The target is a NADAR family protein from Alphaproteobacteria.

Target sequence: MSGERFTFFWSGPFSQWHKSPFSLDGILYNTAEQYMMHAKALLFGDEEMAARILEAREPRDQKALGRRVRGFDEAWWNAQARDIVYRGNRAKFTTHRDLLSVLLATEGTIIVEASPLDTIWGIGLAADDPDAQDRTKWRGTNWLGEVLTRLRDDLLAEQRSGGIAELEARAARKAAGRGR

Starting antibody Fv, numbered sequentially along each chain: VH: QVQLVQSGAEVKKPGASVKVSCKASGYIFTTSLIHWVRQAPGQGLEWMGTILPLYDLPNYAQKFQGRVSMTRDTSTSTVYMELSSLRYEDTAVYYCARLPRYPVRRRGSNQLVYSAYWGQGTLVTVSS VL: QSVLTQPASVSGSPGQSITISCTGTSSDFGKNNDVSWYQQHPGKAPKLMIYEFSKRASGVSSRFSGSKSGNTASLTISGLQAEDEADYYCFSSSGGMYAVFGGGTKLTVL

A model of the two together, with the target as the first chain:
């Protein structure tokens, strides 16, 4: 309890609806929502809906189409959804340097989707609700916040490993006397 | 025109592995499920699993869990089925198939059609 | 996982009608599952005849029809012809999550 710090969002860079064009596996997506809904449609074999989701430019329409995916199975979706959302957000945040900087700046906090209406991907509370500061009172599981927190930690670890390798390479060049 | 072209027949010893390829053409490879189905001599069709190529996302029939691996190469529009620890009972013709769940739009048309496409089959013989 | 139950064989004379049954569990015939029928001639890959219980695949003769009653799907072939002699399989699928074939029915045309 003590020592936990939260980064709350409902809109802006962490939102699935944030316009953030990225390519993944040869397909161009304009939002993380479009990726998520496209993957959902294909997971259940609704190829026509998948095509319509790629044609939809607005995240509101992408979400609405995702609600109409035929053959939906909640248990199967819940087993796959967080990995799918992780994959899409990794591509989003590594494609855009400004978004990556915003994500990494949350180091030391738990990222929390403060959505009053979403009790799965968010906490079911607005950020200004006093109960939002007490995770035992959350009304949702914060799946998006969990995914983003994990993604941030993974990318920080990768950045530190890469930074160490660069420092070692600089030291090796200096020792070789190449006058850098 | 949709085609699924499989690799040629194979003869393997018990305990070995076999990897059958299935090259797809004539449709958007990455967005359709590919099924693998086998048929032992004189026996019926047996579903082995699926792969969704875009996400490299396989799902295996319980019987084959732990022995089968389904993968893909999107650059060559090819899916693979690998069966390990082969037994004599694994002697069969192995098929890949595109079996859409729902009617899909015909290329160059707004008309929805339901069509299933099968590879030609690959005979795998397990013998000592 | 259950195998869908079909009779091992059926026979009929040219011009007759025959029906092949396919029985499964309530989950095999549930909301998220569709049943299709495949025809297979010796040495050939299966050919789709019926999908979604009762809809004919493109290019399939109107002599083939499908129906469902409870947990039983049926394939009916009217006006039986020599080329209808083949093995027939029902197939239940919920897309990539689960699928199962019936045991197969050999149709002999006398």
């Amino acid at each position: 309890m003590s020592g936990e710090r939260f980064t709350f969002f409902w809109s802006g860079p962490f939102s699935q609806w944030h316009k953030s064009p990225f390519s993944l596996d040869g397909i161009l997506y304009n939002t993380a929502e479009q990726y998520m809904m496209h993957a959902k449609a294909l997971l259940f074999g609704d190829e026509e809906m998948a095509a319509r989701i790629l044609e939809a430019r607005e995240p509101r329409d992408q979400k609405a189409l995702g609600r109409r995916v035929r053959g939906f199975d909640e248990a199967w979706w819940n087993a796959q959804a967080r990995d799918i959302v992780y994959r899409g957000n990794r591509a989003k945040f590594t494609t855009h340097r400004d978004l990556l900087s915003v994500l990494l700046a949350t180091e030391g906090t738990i990222i929390v989707e403060a959505s009053p209406l979403d009790t799965i991907w968010g906490i079911g509370l607005a950020a200004d609700d006093p109960d939002a500061q007490d995770r035992t009172k959350w009304r949702g599981t914060n799946w998006l916040g969990e995914v983003l927190t994990r993604l941030r930690d993974d990318l920080l670890a990768e950045q530190r490993s890469g930074g160490i390798a660069e420092l070692e390479a600089r030291a090796a060049r200096k020792a070789a006397g190449r006058g850098r | 025109q949709v085609q699924l072209v499989q690799s040629g027949a194979e003869v393997k010893k018990p305990g070995a592995s076999v990897k059958v390829s299935c090259k797809a053409s004539g449709y958007i490879f990455t967005t359709s499920l590919i099924h693998w189905v086998r048929q032992a001599p004189g026996q019926g069709l047996e579903w082995m699993g699926t792969i969704l190529p875009l996400y490299d996302l396989p799902n295996y029939a319980q019987k084959f869990q732990g022995r089968v691996s389904m993968t893909r190469d999107t650059s060559t529009s090819t899916v693979y089925m690998e069966l390990s620890s082969l037994r004599y009972e694994d002697t069969a013709v192995y098929y890949c198939a595109r079996l859409p769940r729902y009617p899909v739009r015909r290329r160059g048309s707004n008309q929805l059609v339901y069509s299933a496409y099968w590879g030609q089959g690959t005979l795998v013989t397990v013998s000592s | 996982q259950s195998v869908l139950t079909q009779p091992a064989s059926v026979s009929g004379s040219p011009g007759q009608s025959i029906t092949i049954s396919c029985t499964g569990t309530s989950s095999d015939f549930g909301k998220n599952n569709d049943v299709s029928w495949y025809q297979q001639h010796p040495g050939k890959a299966p050919k789709l005849m019926i999908y979604e219980f009762s809809k004919r695949a493109s290019g399939v003769s109107s002599r083939f029809s499908g129906s469902k009653s409870g947990n039983t799907a049926s394939l009916t072939i009217s006006g039986l012809q020599a080329e209808d002699e083949a093995d027939y399989y029902c197939f239940s699928s919920s897309g990539g999550m689960y699928a199962v074939f019936g045991g197969g029915t050999k149709l002999t045309v006398l």

All structures and outcomes here are computed predictions, and none has been measured experimentally.

## Trial 1: Heavy-chain P103A, light-chain D34E

The P103A/D34E variant's predicted affinity for the target increases. In CDR-H3, heavy-chain P103 only grazes target R70, and alanine grazes E48 and R70. Light-chain position 34 has no lasting contact with either side chain. Elsewhere, heavy-chain L57 and N59 gain packing against target W76, while light-chain M97 loses D73. Removing proline may let the loop settle differently, but neither mutation is tested alone. Both enter the parent sequence.

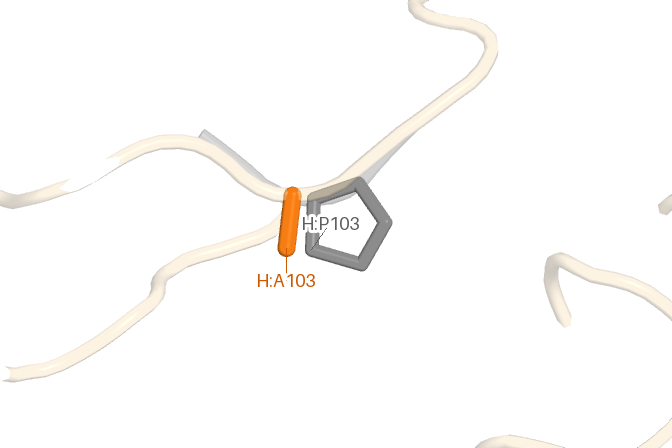
Heavy-chain P103A, with the old side chain gray and the new one orange; target residues, blue in close-ups, are too distant to be drawn here. Only one of the repeated predictions is pictured each time, with dashes for its possible hydrogen bonds; the text follows the consensus of the predictions, so the two can differ.

## Trial 2: Heavy-chain S32T and R101I

On this prediction, S32T with R101I would make binding much weaker. Heavy-chain S32, in CDR-H1, hydrogen-bonds to target E47, and R101, in CDR-H3, to the backbone of target F44. Both bonds disappear, leaving only glancing contacts. Threonine's extra methyl may misalign its hydroxyl, and isoleucine has no side-chain donor. Either could account for the loss, and the parent sequence stands.

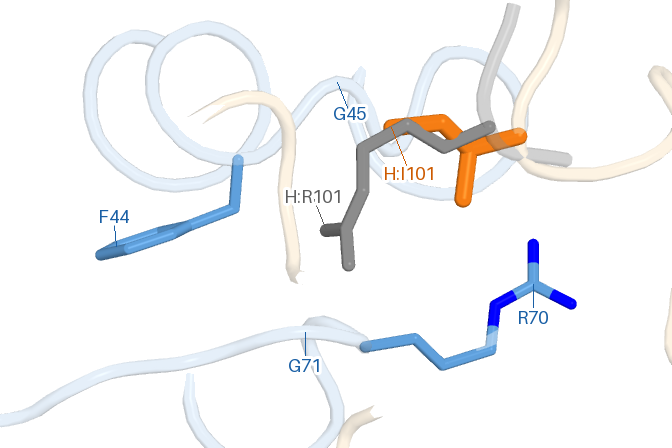
Heavy-chain R101I with target F44, G45, R70 and G71.

## Trial 3: Heavy-chain Y55F

For the Y55F variant, binding to the target probably deteriorates. In CDR-H2, heavy-chain Y55 lies against target Y35, A39 and R87. Phenylalanine keeps all three and adds I84, so the contacts do not explain the decline. The missing hydroxyl may suit this partly polar patch, although it shows no hydrogen bond. Tyrosine stays.

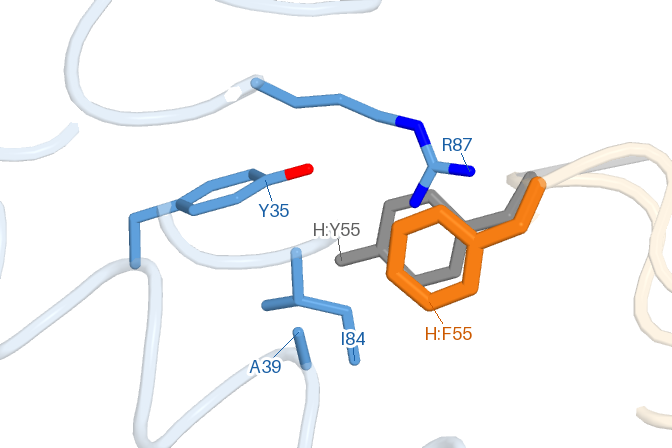
Heavy-chain Y55F with target Y35, A39, I84 and R87.

## Trial 4: Heavy-chain S32N and Y55S

The S32N/Y55S variant is expected to show binding on par with the parent sequence. Asparagine at heavy-chain 32 preserves the hydrogen bond to target E47. Serine at 55 trades ring packing for a hydrogen bond to target Y35 and, through its backbone, another to R87. Neighboring heavy-chain L54 moves onto target Y35 and A39. These contacts may compensate for the lost ring, but neither mutation is carried forward.

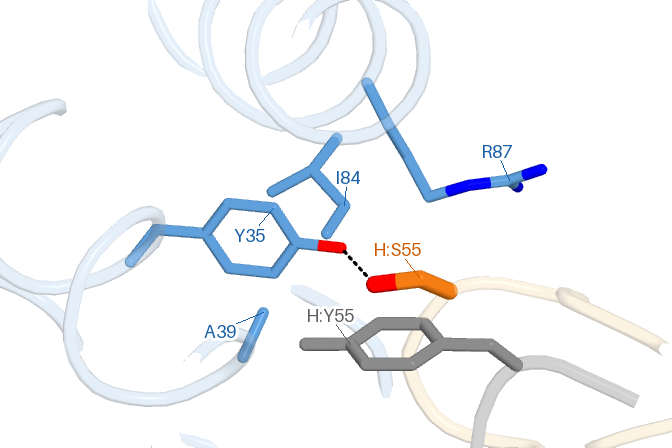
Heavy-chain Y55S with target Y35, A39, I84 and R87.

## Trial 5: Heavy-chain Y55F and Y102F

With Y55F and Y102F, predicted affinity is diminished versus the parent sequence. At heavy-chain 102, in CDR-H3, phenylalanine still rests on target G45, D46 and R70 but loses tyrosine's hydrogen bond to the G71 backbone. F55 gains target I84 and loses Y35. Since Y55F is unfavorable alone, the cost of the lost bond remains unclear. Both tyrosines stay.

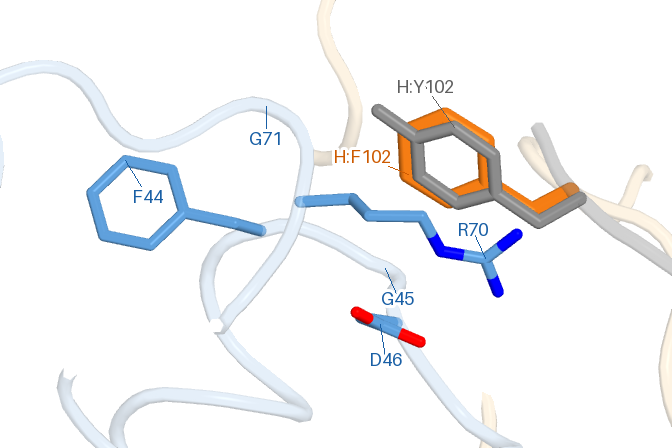
Heavy-chain Y102F with target F44, G45, D46, R70 and G71.

## Trial 6: Heavy-chain I34L

The bottom line on I34L is improved predicted binding. Neither side chain at this CDR-H1 position holds a contact with the target, so the contacts offer no explanation. Leucine may pack differently within the antibody and help position nearby heavy-chain T31 and S32. I34L joins the parent sequence.

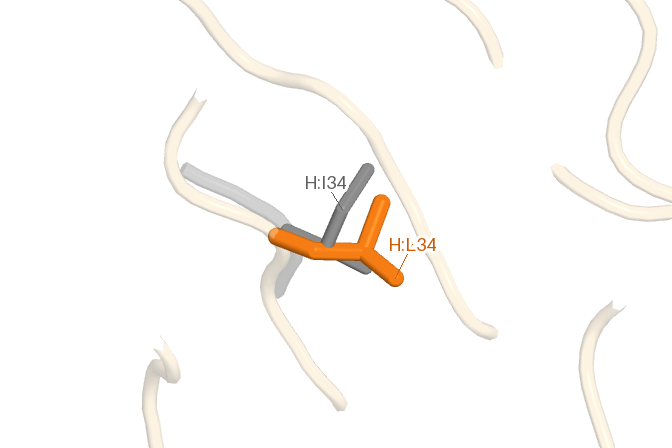
Heavy-chain I34L, with no target residue near enough to draw.

## Trial 7: Heavy-chain S32E and L52T

The S32E/L52T variant's predicted affinity decreases sharply. No reliable bound structure emerges, so explanations rest on the old contacts. Glutamate at heavy-chain 32 would replace a donor to target E47 with a repelling charge. Threonine at 52, in CDR-H2, would offer less hydrophobic surface than leucine to target L42 and L43. Neither is kept.

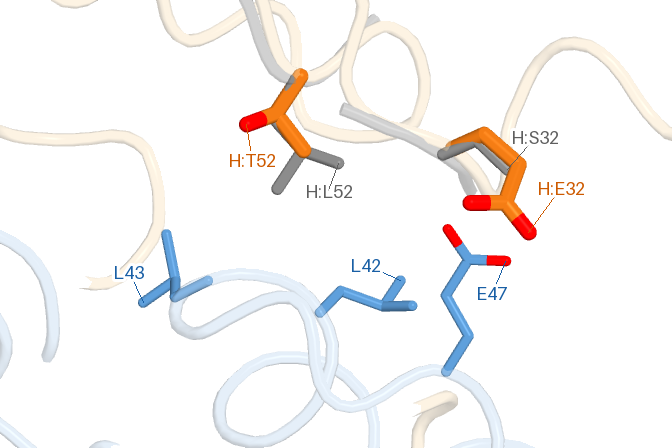
Heavy-chain L52T and S32E, laid onto the parent's pose, with target L42, L43 and E47.

## Trial 8: Heavy-chain L54I, light-chain S94L

On this prediction, L54I with S94L would make binding stronger. Heavy-chain L54 packs against target D25, and isoleucine also reaches L42, perhaps because its branching fits that helix better. Light-chain position 94, in CDR-L3, has no persistent contact before or after. Heavy-chain R101 gains a hydrogen bond to the target G71 backbone, while light-chain N32 loses one to the F72 backbone. The credit cannot be divided, and both mutations enter the parent sequence.

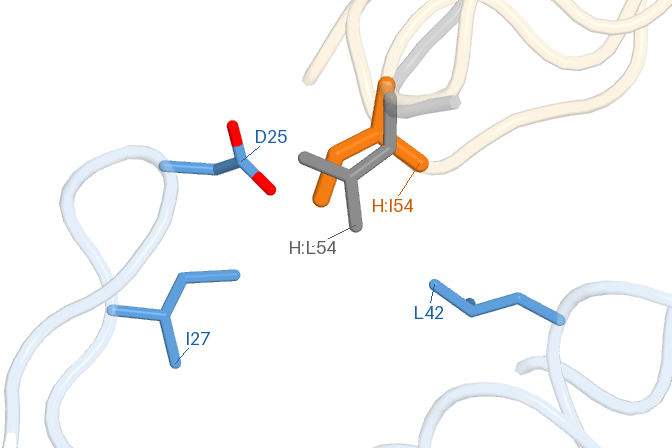
Heavy-chain L54I with target D25, I27 and L42.

## Trial 9: Heavy-chain S32W and R105K

For the S32W/R105K variant, binding probably deteriorates severely. The complex cannot be modelled with confidence. Tryptophan may be too bulky where heavy-chain S32 meets target E47. In CDR-H3, R105 forms salt bridges with target E48 and E55, and lysine keeps the charge but may span them less well. The parent sequence is unchanged.

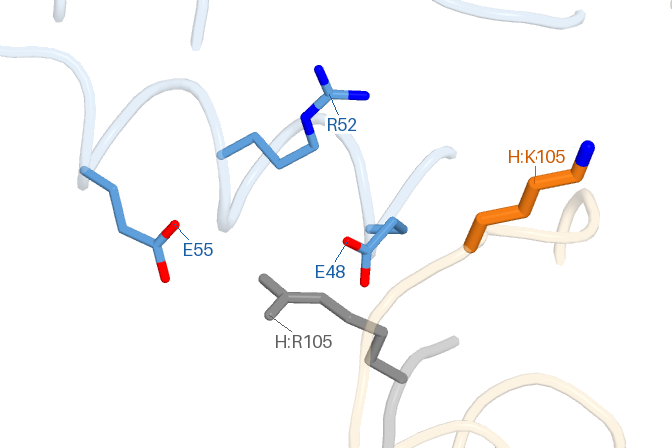
Heavy-chain R105K, laid onto the parent's pose, with target E48, R52 and E55.

## Trial 10: Heavy-chain Y55E

The Y55E variant is predicted to show far weaker binding than the parent sequence. Heavy-chain Y55 now packs against target A39 and R87, and the variant yields no dependable placement. Although R87 might seem to invite an acid, burying a charge beside A39 and near target D25 may cost too much. Y55E is dropped.

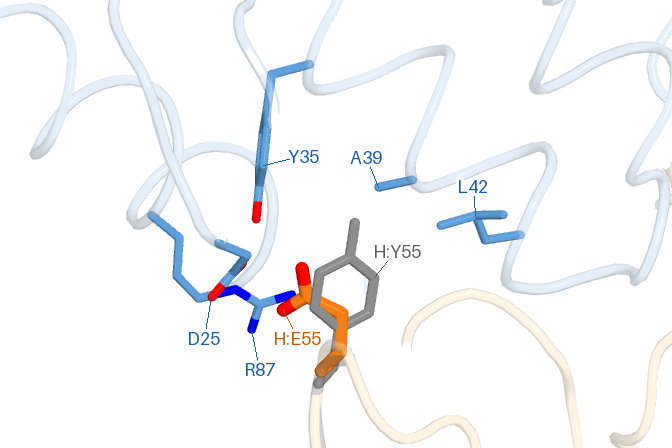
Heavy-chain Y55E, laid onto the parent's pose, with target D25, Y35, A39, L42 and R87.

## Trial 11: Heavy-chain T31S and I54L

With T31S and I54L, predicted affinity falls below that of the parent sequence. Heavy-chain T31 packs against target L42, which serine, a methyl smaller, only brushes. Restoring leucine at 54 keeps target L42 but exchanges D25 for H38 and A39. Looser packing around L42 is a plausible cause, though either mutation could be responsible. T31 and I54 stay.

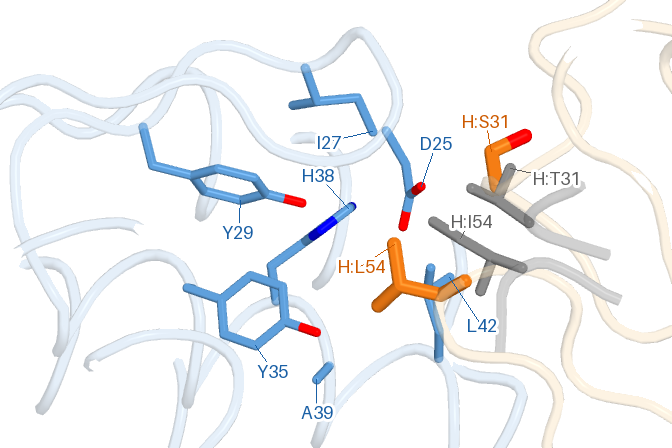
Heavy-chain I54L and T31S with target D25, I27, Y29, Y35, H38, A39 and L42.

## Trial 12: Heavy-chain Y55R

The bottom line on Y55R is much poorer predicted binding. Arginine leaves tyrosine's seat on target A39, hydrogen-bonding to Q80 and forming a salt bridge with D83, but its charge lies near target R87. Heavy-chain L52 loses target L43, and R101 loses its bond to G71. Repulsion and disturbed neighbors appear to outweigh the new bonds, so Y55 stays.

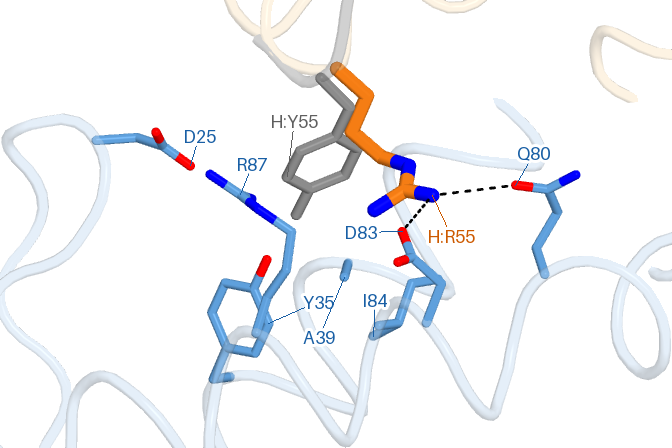
Heavy-chain Y55R with target D25, Y35, A39, Q80, D83, I84 and R87.

## Trial 13: Heavy-chain V104E, light-chain G96T

The V104E/G96T variant's predicted affinity decreases. Light-chain G96, in CDR-L3, scarcely meets the target, whereas threonine hydrogen-bonds to target W76 and the L43 backbone. However, heavy-chain V104 packs against target E47, and glutamate puts a like charge there. That repulsion may mask a benefit from G96T, which is not tested alone. Neither is kept.

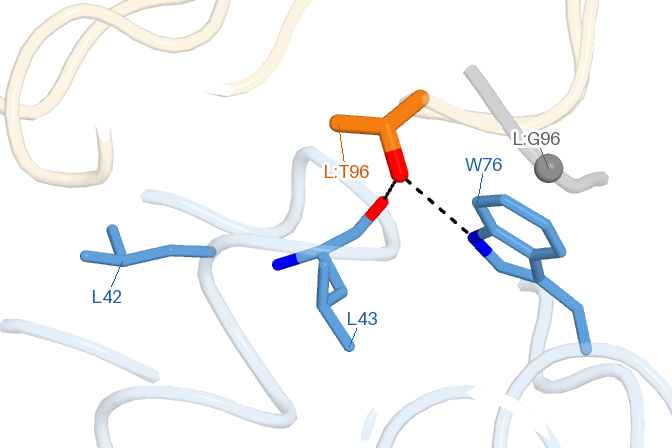
Light-chain G96T, with the parent laid onto the new pose, beside target L42, L43 and W76.

## Trial 14: Heavy-chain Y55R and Y102G

On this prediction, Y55R with Y102G would make binding weaker. Heavy-chain R55 again pairs with target D83 close to R87. Glycine at 102 gives up tyrosine's packing and its bond to target G71. The antibody shifts, and heavy-chain R101 loses its bonds to the target backbone. The decline is nevertheless milder than for Y55R alone, which these losses do not explain. The parent sequence stands.

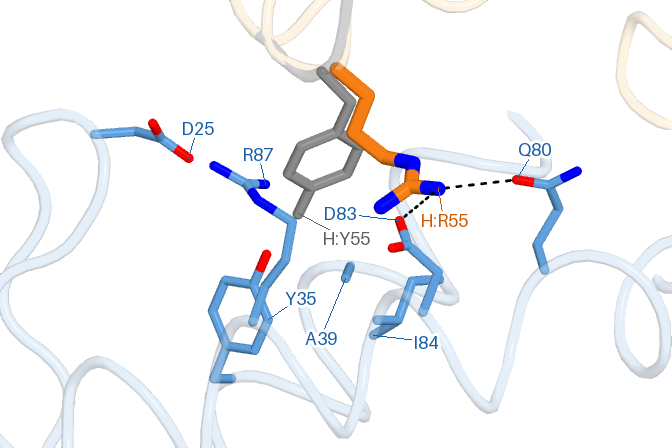
Heavy-chain Y55R with target D25, Y35, A39, Q80, D83, I84 and R87.

## Trial 15: Heavy-chain L33N and P58D

For the L33N/P58D variant, binding probably deteriorates. Heavy-chain L33 packs against target G45, while asparagine only skims L42 and E47. Aspartate at 58 loses proline's faint contact with target W76, and neighboring heavy-chain N59 loses W76 too. Reduced hydrophobic packing or a looser CDR-H2 could be responsible. Neither mutation is kept.

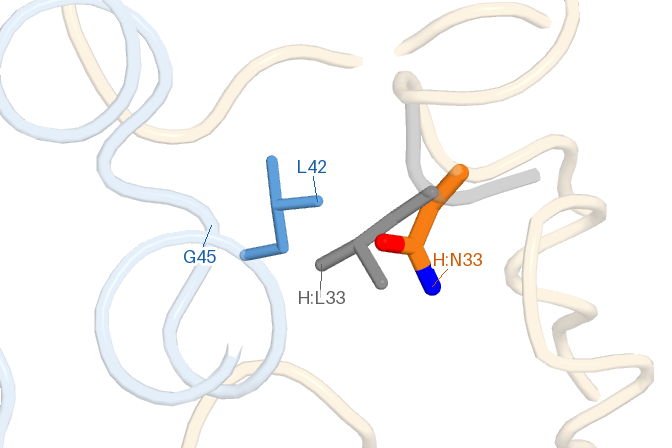
Heavy-chain L33N with target L42 and G45.

## The resulting design

The best design comes from trial 8 and carries heavy-chain I34L, L54I and P103A with light-chain D34E and S94L. Its predicted binding is far better than the starting antibody's, and its interface is modelled with confidence.

Final sequences: VH: QVQLVQSGAEVKKPGASVKVSCKASGYIFTTSLLHWVRQAPGQGLEWMGTILPIYDLPNYAQKFQGRVSMTRDTSTSTVYMELSSLRYEDTAVYYCARLPRYAVRRRGSNQLVYSAYWGQGTLVTVSS VL: QSVLTQPASVSGSPGQSITISCTGTSSDFGKNNEVSWYQQHPGKAPKLMIYEFSKRASGVSSRFSGSKSGNTASLTISGLQAEDEADYYCFSSLGGMYAVFGGGTKLTVL

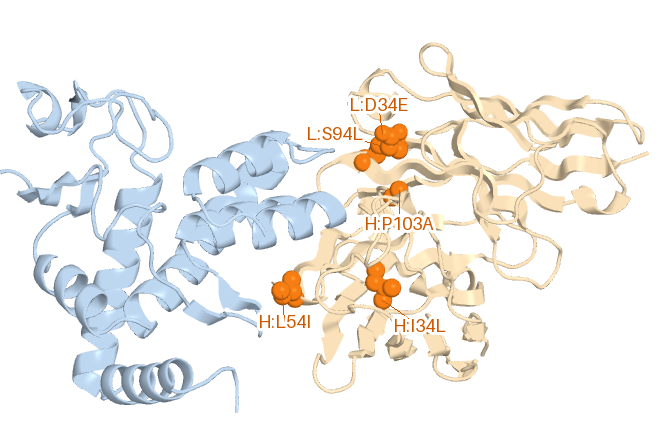
The final complex, with the target pale blue, the antibody pale orange and side chains that differ from the start as orange spheres.

## What this target wants

The predictions favor hydrophobic packing around target L42, L43 and W76, supplied by heavy-chain T31, L52, I54 and L57 and light-chain M97. The acidic patch is best met with heavy-chain R98 at target E47, R105 at E48 and E55, and a compact donor at 32, serine or possibly asparagine. Heavy-chain R101 and Y102 bond to the target backbone at F44 and G71, and L33 covers G45. Most of these preferences rest on contacts or paired mutations.

The clearest evidence concerns heavy-chain 55, where the predictions favor tyrosine, tolerate serine alongside S32N, and disfavor phenylalanine and especially either charge. They also argue against acids or bulk facing target E47, and against assuming that added bonds will raise predicted affinity. Positions outside the interface deserve attention too, since four of the five retained mutations make little or no target contact.